Designing a minibinder against a Pseudomonas DUF1652 protein

Greasy side chains are only useful to a binder if it can fit them against a partner without stranding nearby charges away from water. That is the problem posed by this site on a DUF1652 domain-containing protein from Pseudomonas, where helices bearing aliphatic and aromatic residues sit alongside charged loops and strands.

The target sequence is: MRNRVERMSLCSYVQAFFPMNFDVTLDRSDVNPDHRVLTVRDAVTHNTAVYEGPLLAIIDICSMGDIAARMCSQLAEQATGPRKSHLEMRQRA

The starting design, an 85-residue helical minibinder, is: MDEKEILIKLYKLLLKYFKSDDKDIKKAFKKIIKSLKKSKKKFKNVKKIAKKILKQFLKSIEIDDDIMEELFREDKDFVIELLKN

Here is the predicted structure of the unmutated complex.
Amino acid sequence: MRNRVERMSLCSYVQAFFPMNFDVTLDRSDVNPDHRVLTVRDAVTHNTAVYEGPLLAIIDICSMGDIAARMCSQLAEQATGPRKSHLEMRQRA
Amino acid sequence: MDEKEILIKLYKLLLKYFKSDDKDIKKAFKKIIKSLKKSKKKFKNVKKIAKKILKQFLKSIEIDDDIMEELFREDKDFVIELLKN
Repeated sequence: MRNRVERMSLCSYVQAFFPMNFDVTLDRSDVNPDHRVLTVRDAVTHNTAVYEGPLLAIIDICSMGDIAARMCSQLAEQATGPRKSHLEMRQRA
Repeated sequence: MDEKEILIKLYKLLLKYFKSDDKDIKKAFKKIIKSLKKSKKKFKNVKKIAKKILKQFLKSIEIDDDIMEELFREDKDFVIELLKN
């Protein structure tokens, strides 16, 4: 897995946006060469979140911060189970 | 040091020491640096995330004595300043 040494450096960059107990992987998109597939797994719950987007969005600290916040929210929602979102989705009048 | 200057110096450090043959990553770092220089955005809470990024970077290179030696020779002041607080 020689690619992981250099991707570990980019993964080390991305890891800074997540808790240390989250496993971060970054792969090249098979569909779009400018895209990367970021997979984050909570090592305790085994829940995962996935983001695919441009490499520039991942390297930009501001956009990566937003991506990480959304991914962490997704993982937190999976860990707490069903929520009162059904009640929140009643029609808006 | 203002938040924009911290970002530019951090990205230049990462670009300088990023050992990747993947040209896309090098191009992305160069693009971000160029965009930051032209940006009029206000950046908030940059020091905290920059510090975390630098710590992760140092972990990834700590077993490479040549890179560690060059870092302490050429970029020591920035590293010390950022990690100080």

All structures and outcomes here are computed, and none has been tested by experiment. Each variant is made from the incumbent, the best design so far, and compared with it. Mutations are always in the binder, and the target's residues are labelled as such.

1. Y11->I/A28->F underperforms the starting design in silico. In helix 1, Y11 hydrogen-bonds to the backbone of target I59 and I61 and packs against both, whereas isoleucine has no hydroxyl and only grazes target I61. In helix 2, F28 extends alanine's contact with target L55 to L56 and I59, but the added surface apparently does not compensate.

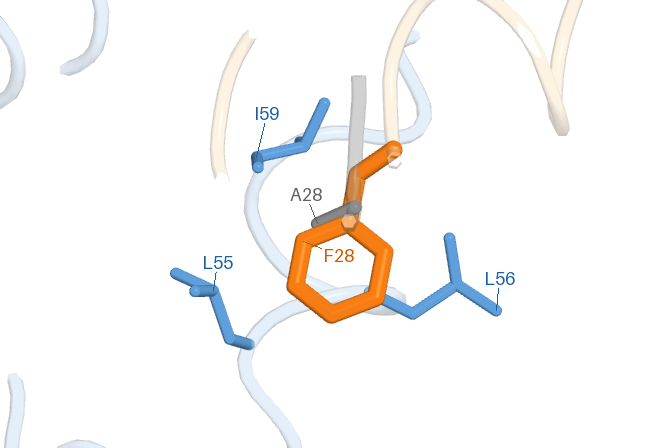
A28->F beside target L55, L56 and I59, with the old side chain gray, the new one orange and target residues blue. Each close-up shows one of several predicted models, with close polar atoms joined by dashes; some don't hold up in repeat predictions, and the text doesn't count them.

2. Y11->K/K52->E scores far below the starting design. Lysine keeps the hydrogen bond to the target I59 backbone and adds one to target Y13, but loses the I61 backbone bond and the I59 packing. In helix 3, E52 all but leaves target A16. A flexible, charged chain may be a poor substitute for a ring among isoleucines.

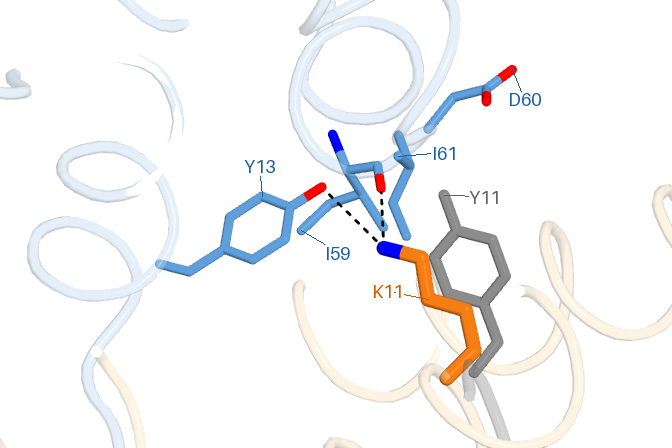
Y11->K with target Y13, I59, D60 and I61.

3. I61->V/D65->K/I67->V outperforms the starting design and becomes the incumbent. None of the original residues holds a steady contact, but V61 in helix 3 now packs against target R7, while K65 and V67 in helix 4 stay unengaged. Binder K19 gains a backbone hydrogen bond with target M8. Closer engagement of this target loop may outweigh the salt bridges that binder D24 loses with target R28 and R36.

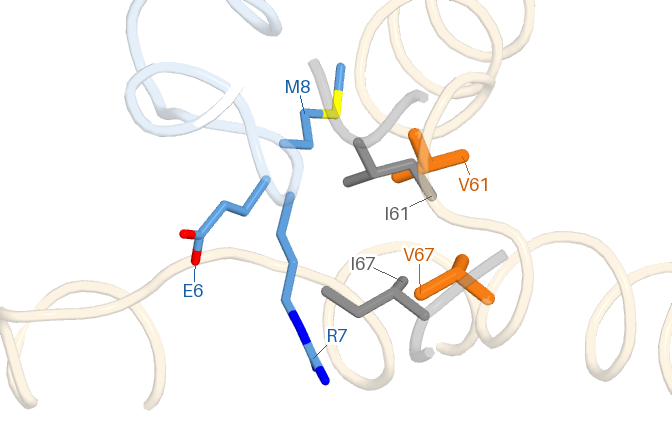
I61->V and I67->V near target E6, R7 and M8.

4. K19->W/I49->Q/S60->M is disfavored by the calculation. In the loop after helix 1, W19 trades lysine's R7 packing and M8 backbone bond for contact with target V5. In helix 3, Q49 bonds to the target A16 backbone but puts an amide against hydrophobic F17 and I61, and M60 loosens serine's contact with target M8. Any of these could be costly.

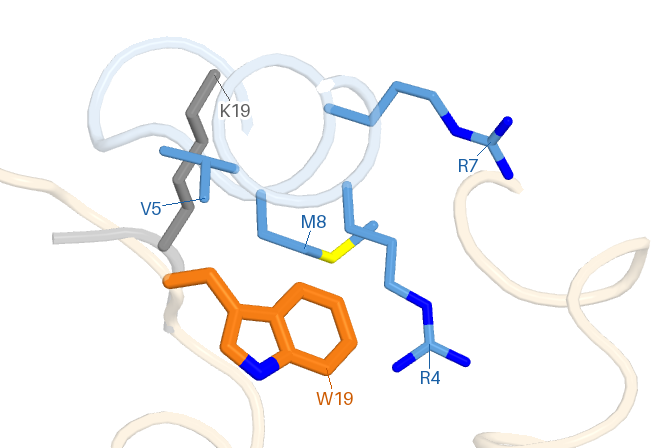
K19->W with target R4, V5, R7 and M8.

5. K19->D/I53->V scores below the incumbent. Aspartate preserves the backbone bond to target M8 but no longer packs on R7. In helix 3, the shorter V53 still meets target Y13, A16 and F17 but falls short of I61. Salt bridges gained elsewhere do not seem to make up for the thinner packing.

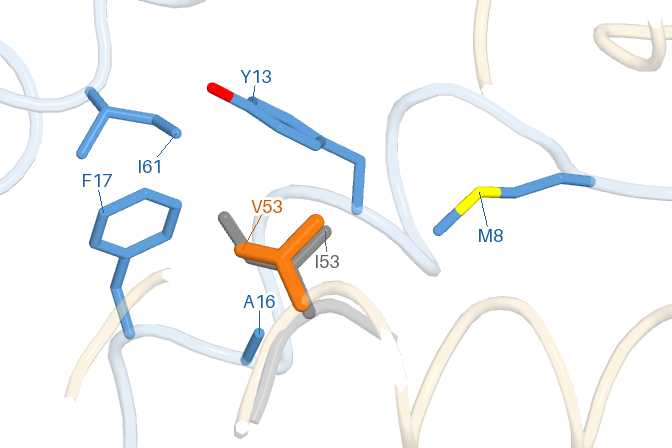
I53->V among target M8, Y13, A16, F17 and I61.

6. F18->M/F57->L is computed to be favorable and is carried forward. Loop residue 18 keeps target M8 and S9 while giving up L10 and Y13, and L57 in helix 3 packs on target M8 as phenylalanine did. Binder Y17 gains a backbone hydrogen bond with that same methionine. Slimmer side chains plausibly let the two backbones settle together.

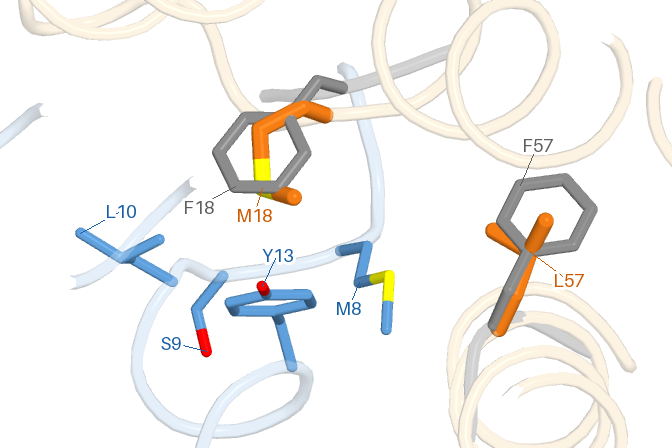
F18->M and F57->L with target M8, S9, L10 and Y13.

7. I25->F/L57->W underperforms by a wide margin. In helix 2, I25 rests on target L10, which phenylalanine only brushes. W57 still touches target M8, but binder L14 and Y17 lose their hold on it, and Q56 loses its bond to the target S12 backbone. The extra bulk may wedge the surfaces apart.

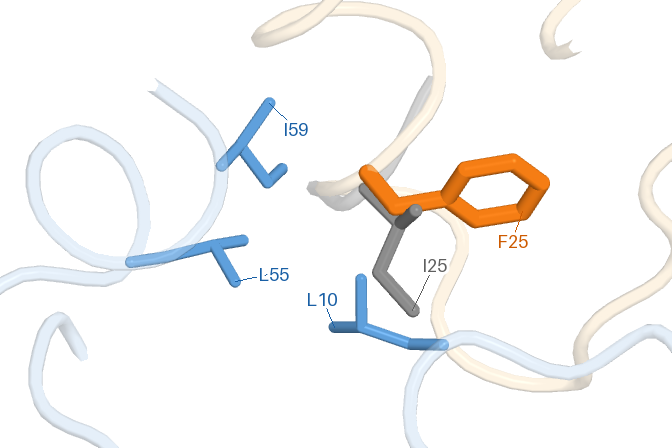
I25->F near target L10, L55 and I59.

8. K31->S/I53->L/E70->R is computed to be unfavorable. S31 in helix 2 nearly loses target L56, while L53 keeps all of isoleucine's partners. In helix 4, R70 abandons glutamate's salt bridge with target R4 and makes no steady contact. Charge repulsion could contribute, although no mutation is tested alone.

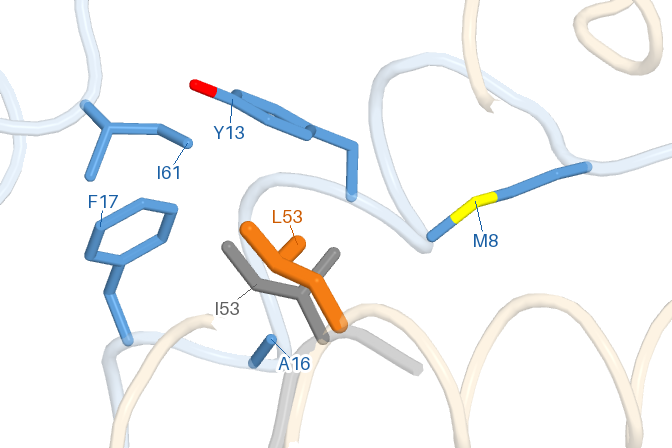
I53->L with target M8, Y13, A16, F17 and I61.

9. With I25->A/F43->I/I49->Y, the design scores below the incumbent. A25 hardly reaches target L10, and loop residue I43 retains little of phenylalanine's contact with target C62. Y49 keeps target F17 and I61 and adds G65, so the shrunken side chains are the likelier liability.

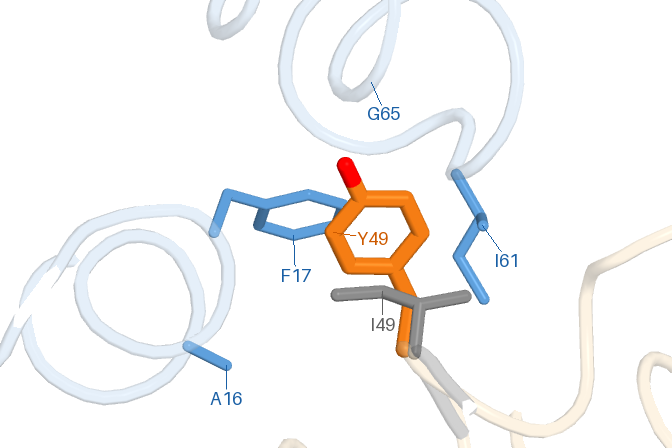
I49->Y beside target A16, F17, I61 and G65.

10. Y11->W/I25->W/V61->D is strongly disfavored. W11 packs on target D60 and I61 and hydrogen-bonds to Y13, but lacks tyrosine's bonds to the target backbone. W25 has only glancing contact with target L10, and D61 leaves target R7 despite its complementary charge. Fit seems to matter more here than size or charge.

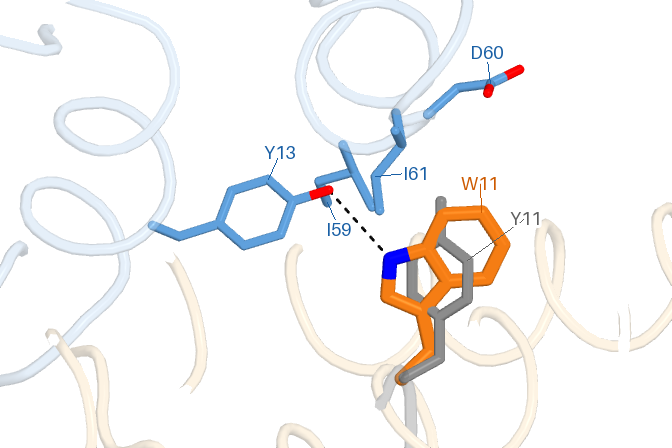
Y11->W with target Y13, I59, D60 and I61.

11. A28->Q/K31->R/E70->V scores above the incumbent and replaces it. Q28 moves the contact from target L55 to I59, R31 lets go of target L56, and V70 exchanges the salt bridge with target R4 for packing on V5. Elsewhere, binder L10, Y17 and M18 pick up target I61, V5 and Y13, respectively. The gain may come from this broader nonpolar contact.

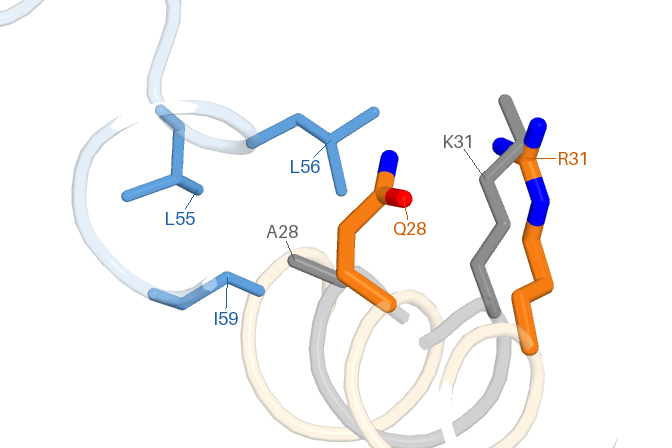
A28->Q and K31->R near target L55, L56 and I59.

12. D22->E/V61->W/V67->Q falls far below the incumbent in silico. Loop residue E22 preserves the salt bridges with target R28 and R36. W61 shifts from target R7 to V5 and E6, and Q67 swaps packing on V5 and R7 for a hydrogen bond to target N3. Binder Y17 loses its backbone bond to R7, and K26 its salt bridge with E6, suggesting that the target loop is displaced.

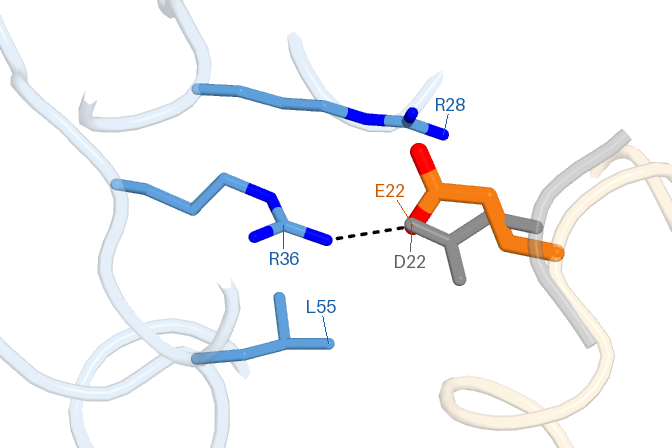
D22->E with target R28, R36 and L55.

13. K19->D/K42->D/S60->D is computed to be highly unfavorable. The model cannot place this variant reliably, so its contacts are unknown. In the incumbent, K19 lies against target R7 and M8, S60 touches M8, and loop residue K42 has no steady partner. Carboxylates flanking the methionine could be costly to shield from water.

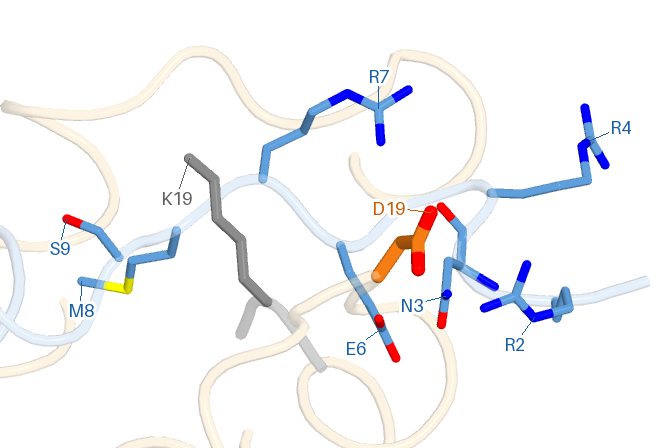
K19->D, overlaid on the earlier design's pose, beside the target stretch from R2 to S9.

14. The calculation strongly disfavors D24->M/Q56->V/D64->Y. In helix 2, M24 removes a like-charge encounter with target D34 and packs on L55, which looks helpful. However, V56 in helix 3 touches target M8 and S12 without glutamine's S12 backbone bond or its reach to Q15 and A16. Loop residue Y64 forfeits the salt bridge with target R7. These polar links probably help position the binder.

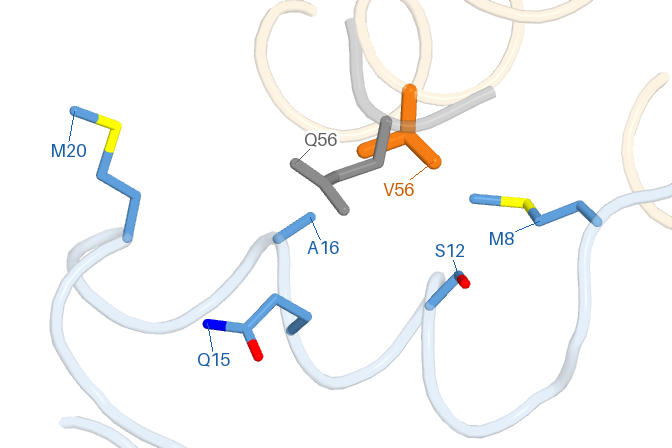
Q56->V with target M8, S12, Q15, A16 and M20.

15. L10->F/Y17->F/K19->L greatly underperforms the incumbent, and the pose shifts. In helix 1, F10 keeps target I61, but F17 merely packs on target M8, losing V5 and the backbone bonds to R7 and M8. L19 also loses its M8 bond and only skims the loop. Because these bonds use main-chain atoms, the side chains presumably act indirectly, through backbone placement.

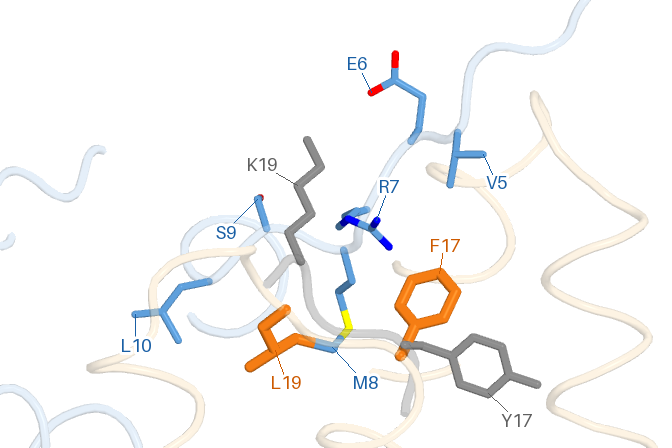
K19->L and Y17->F along target V5 to L10.

16. L10->A/F43->N/V61->H scores far below the incumbent and yields no trustworthy pose. The replaced residues pack on target I61, C62 and R7, respectively. Each becomes smaller or more polar, which may weaken separate parts of the interface at once.

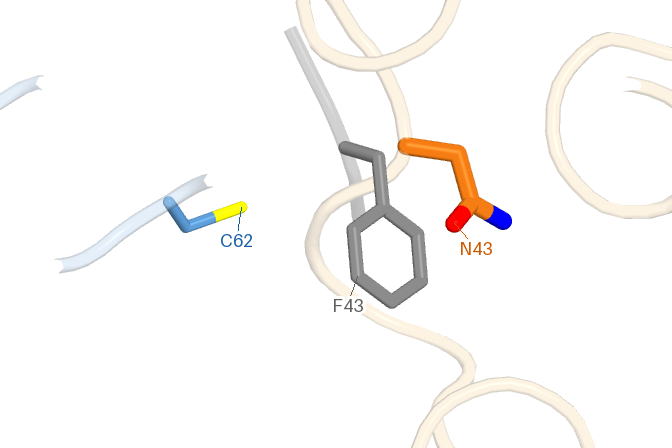
F43->N near target C62, overlaid on the earlier design's pose.

17. L10->E/K52->L/I53->V is heavily disfavored, with its placement left uncertain. Glutamate puts a charge where leucine meets target I61, and valine shortens another partner of that residue, as in variant 5. K52 only grazes target A16, so its replacement is harder to interpret.

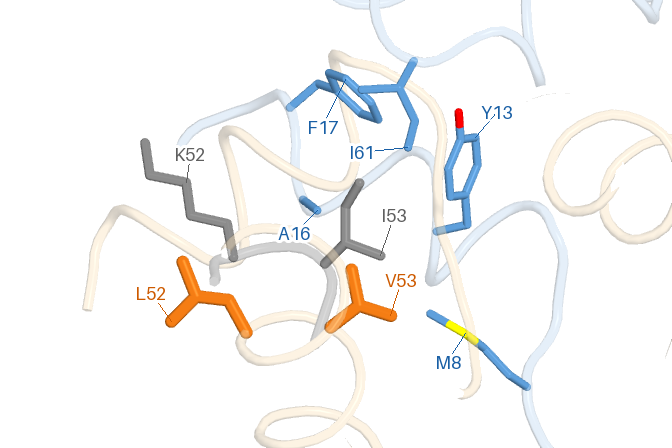
I53->V and K52->L, overlaid on the earlier design's pose, with target M8, Y13, A16, F17 and I61.

18. L10->A/F29->G underperforms severely, again without a dependable pose. The mutations strip away side chains that cover target I61 and I59. Glycine may also destabilize helix 2, so the cause could lie in folding as well as contact.

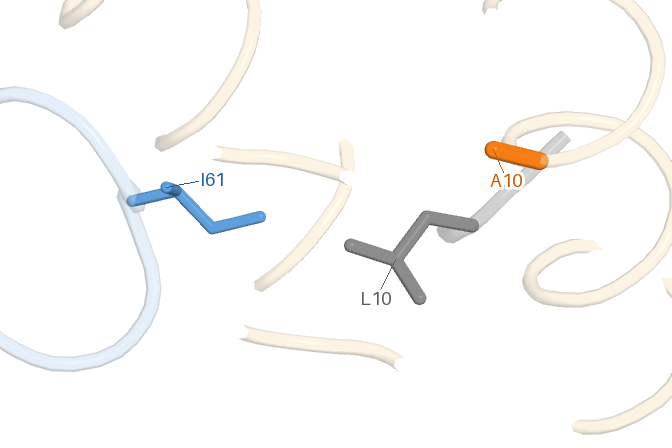
L10->A near target I61, overlaid on the earlier design's pose.

The best design overall is variant 11, which also carries the mutations of variants 3 and 6. It scores far above the start, and its interface is predicted with confidence.

Its sequence is: MDEKEILIKLYKLLLKYMKSDDKDIKKQFKRIIKSLKKSKKKFKNVKKIAKKILKQLLKSVEIDKDVMEVLFREDKDFVIELLKN

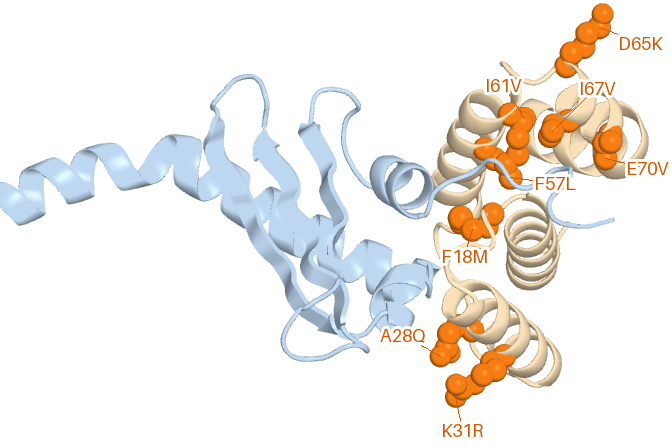
The final complex, with the target pale blue, the binder pale orange and side chains that differ from the start as orange spheres.

What does this target want? Since mutations always arrive together, preferences at single positions remain inferences. The predictions favor hydrophobic cover over target Y13, F17, I59, I61 and C62, supplied by binder L7, L10, L14, F29, I32, F43, I49 and I53. They also favor side chains that can both pack and hydrogen-bond to target backbone, namely Y11 at I59 and I61, and Q56 at S12.

Along the target loop from V5 to M8, the predictions favor backbone pairing through binder Y17 and K19, with moderate nonpolar side chains nearby: M18, L57, V61, V67 and V70. Around the edges, binder D22, K26 and D64 complement target R28 and R36, E6, and R7, respectively, although extra salt bridges do not guarantee a better outcome.

The changes to avoid, on these predictions, are large aromatics at binder positions 57 and 61, replacing Y11, I25 or K19, and shrinking or charging the residues that cover the target's isoleucines.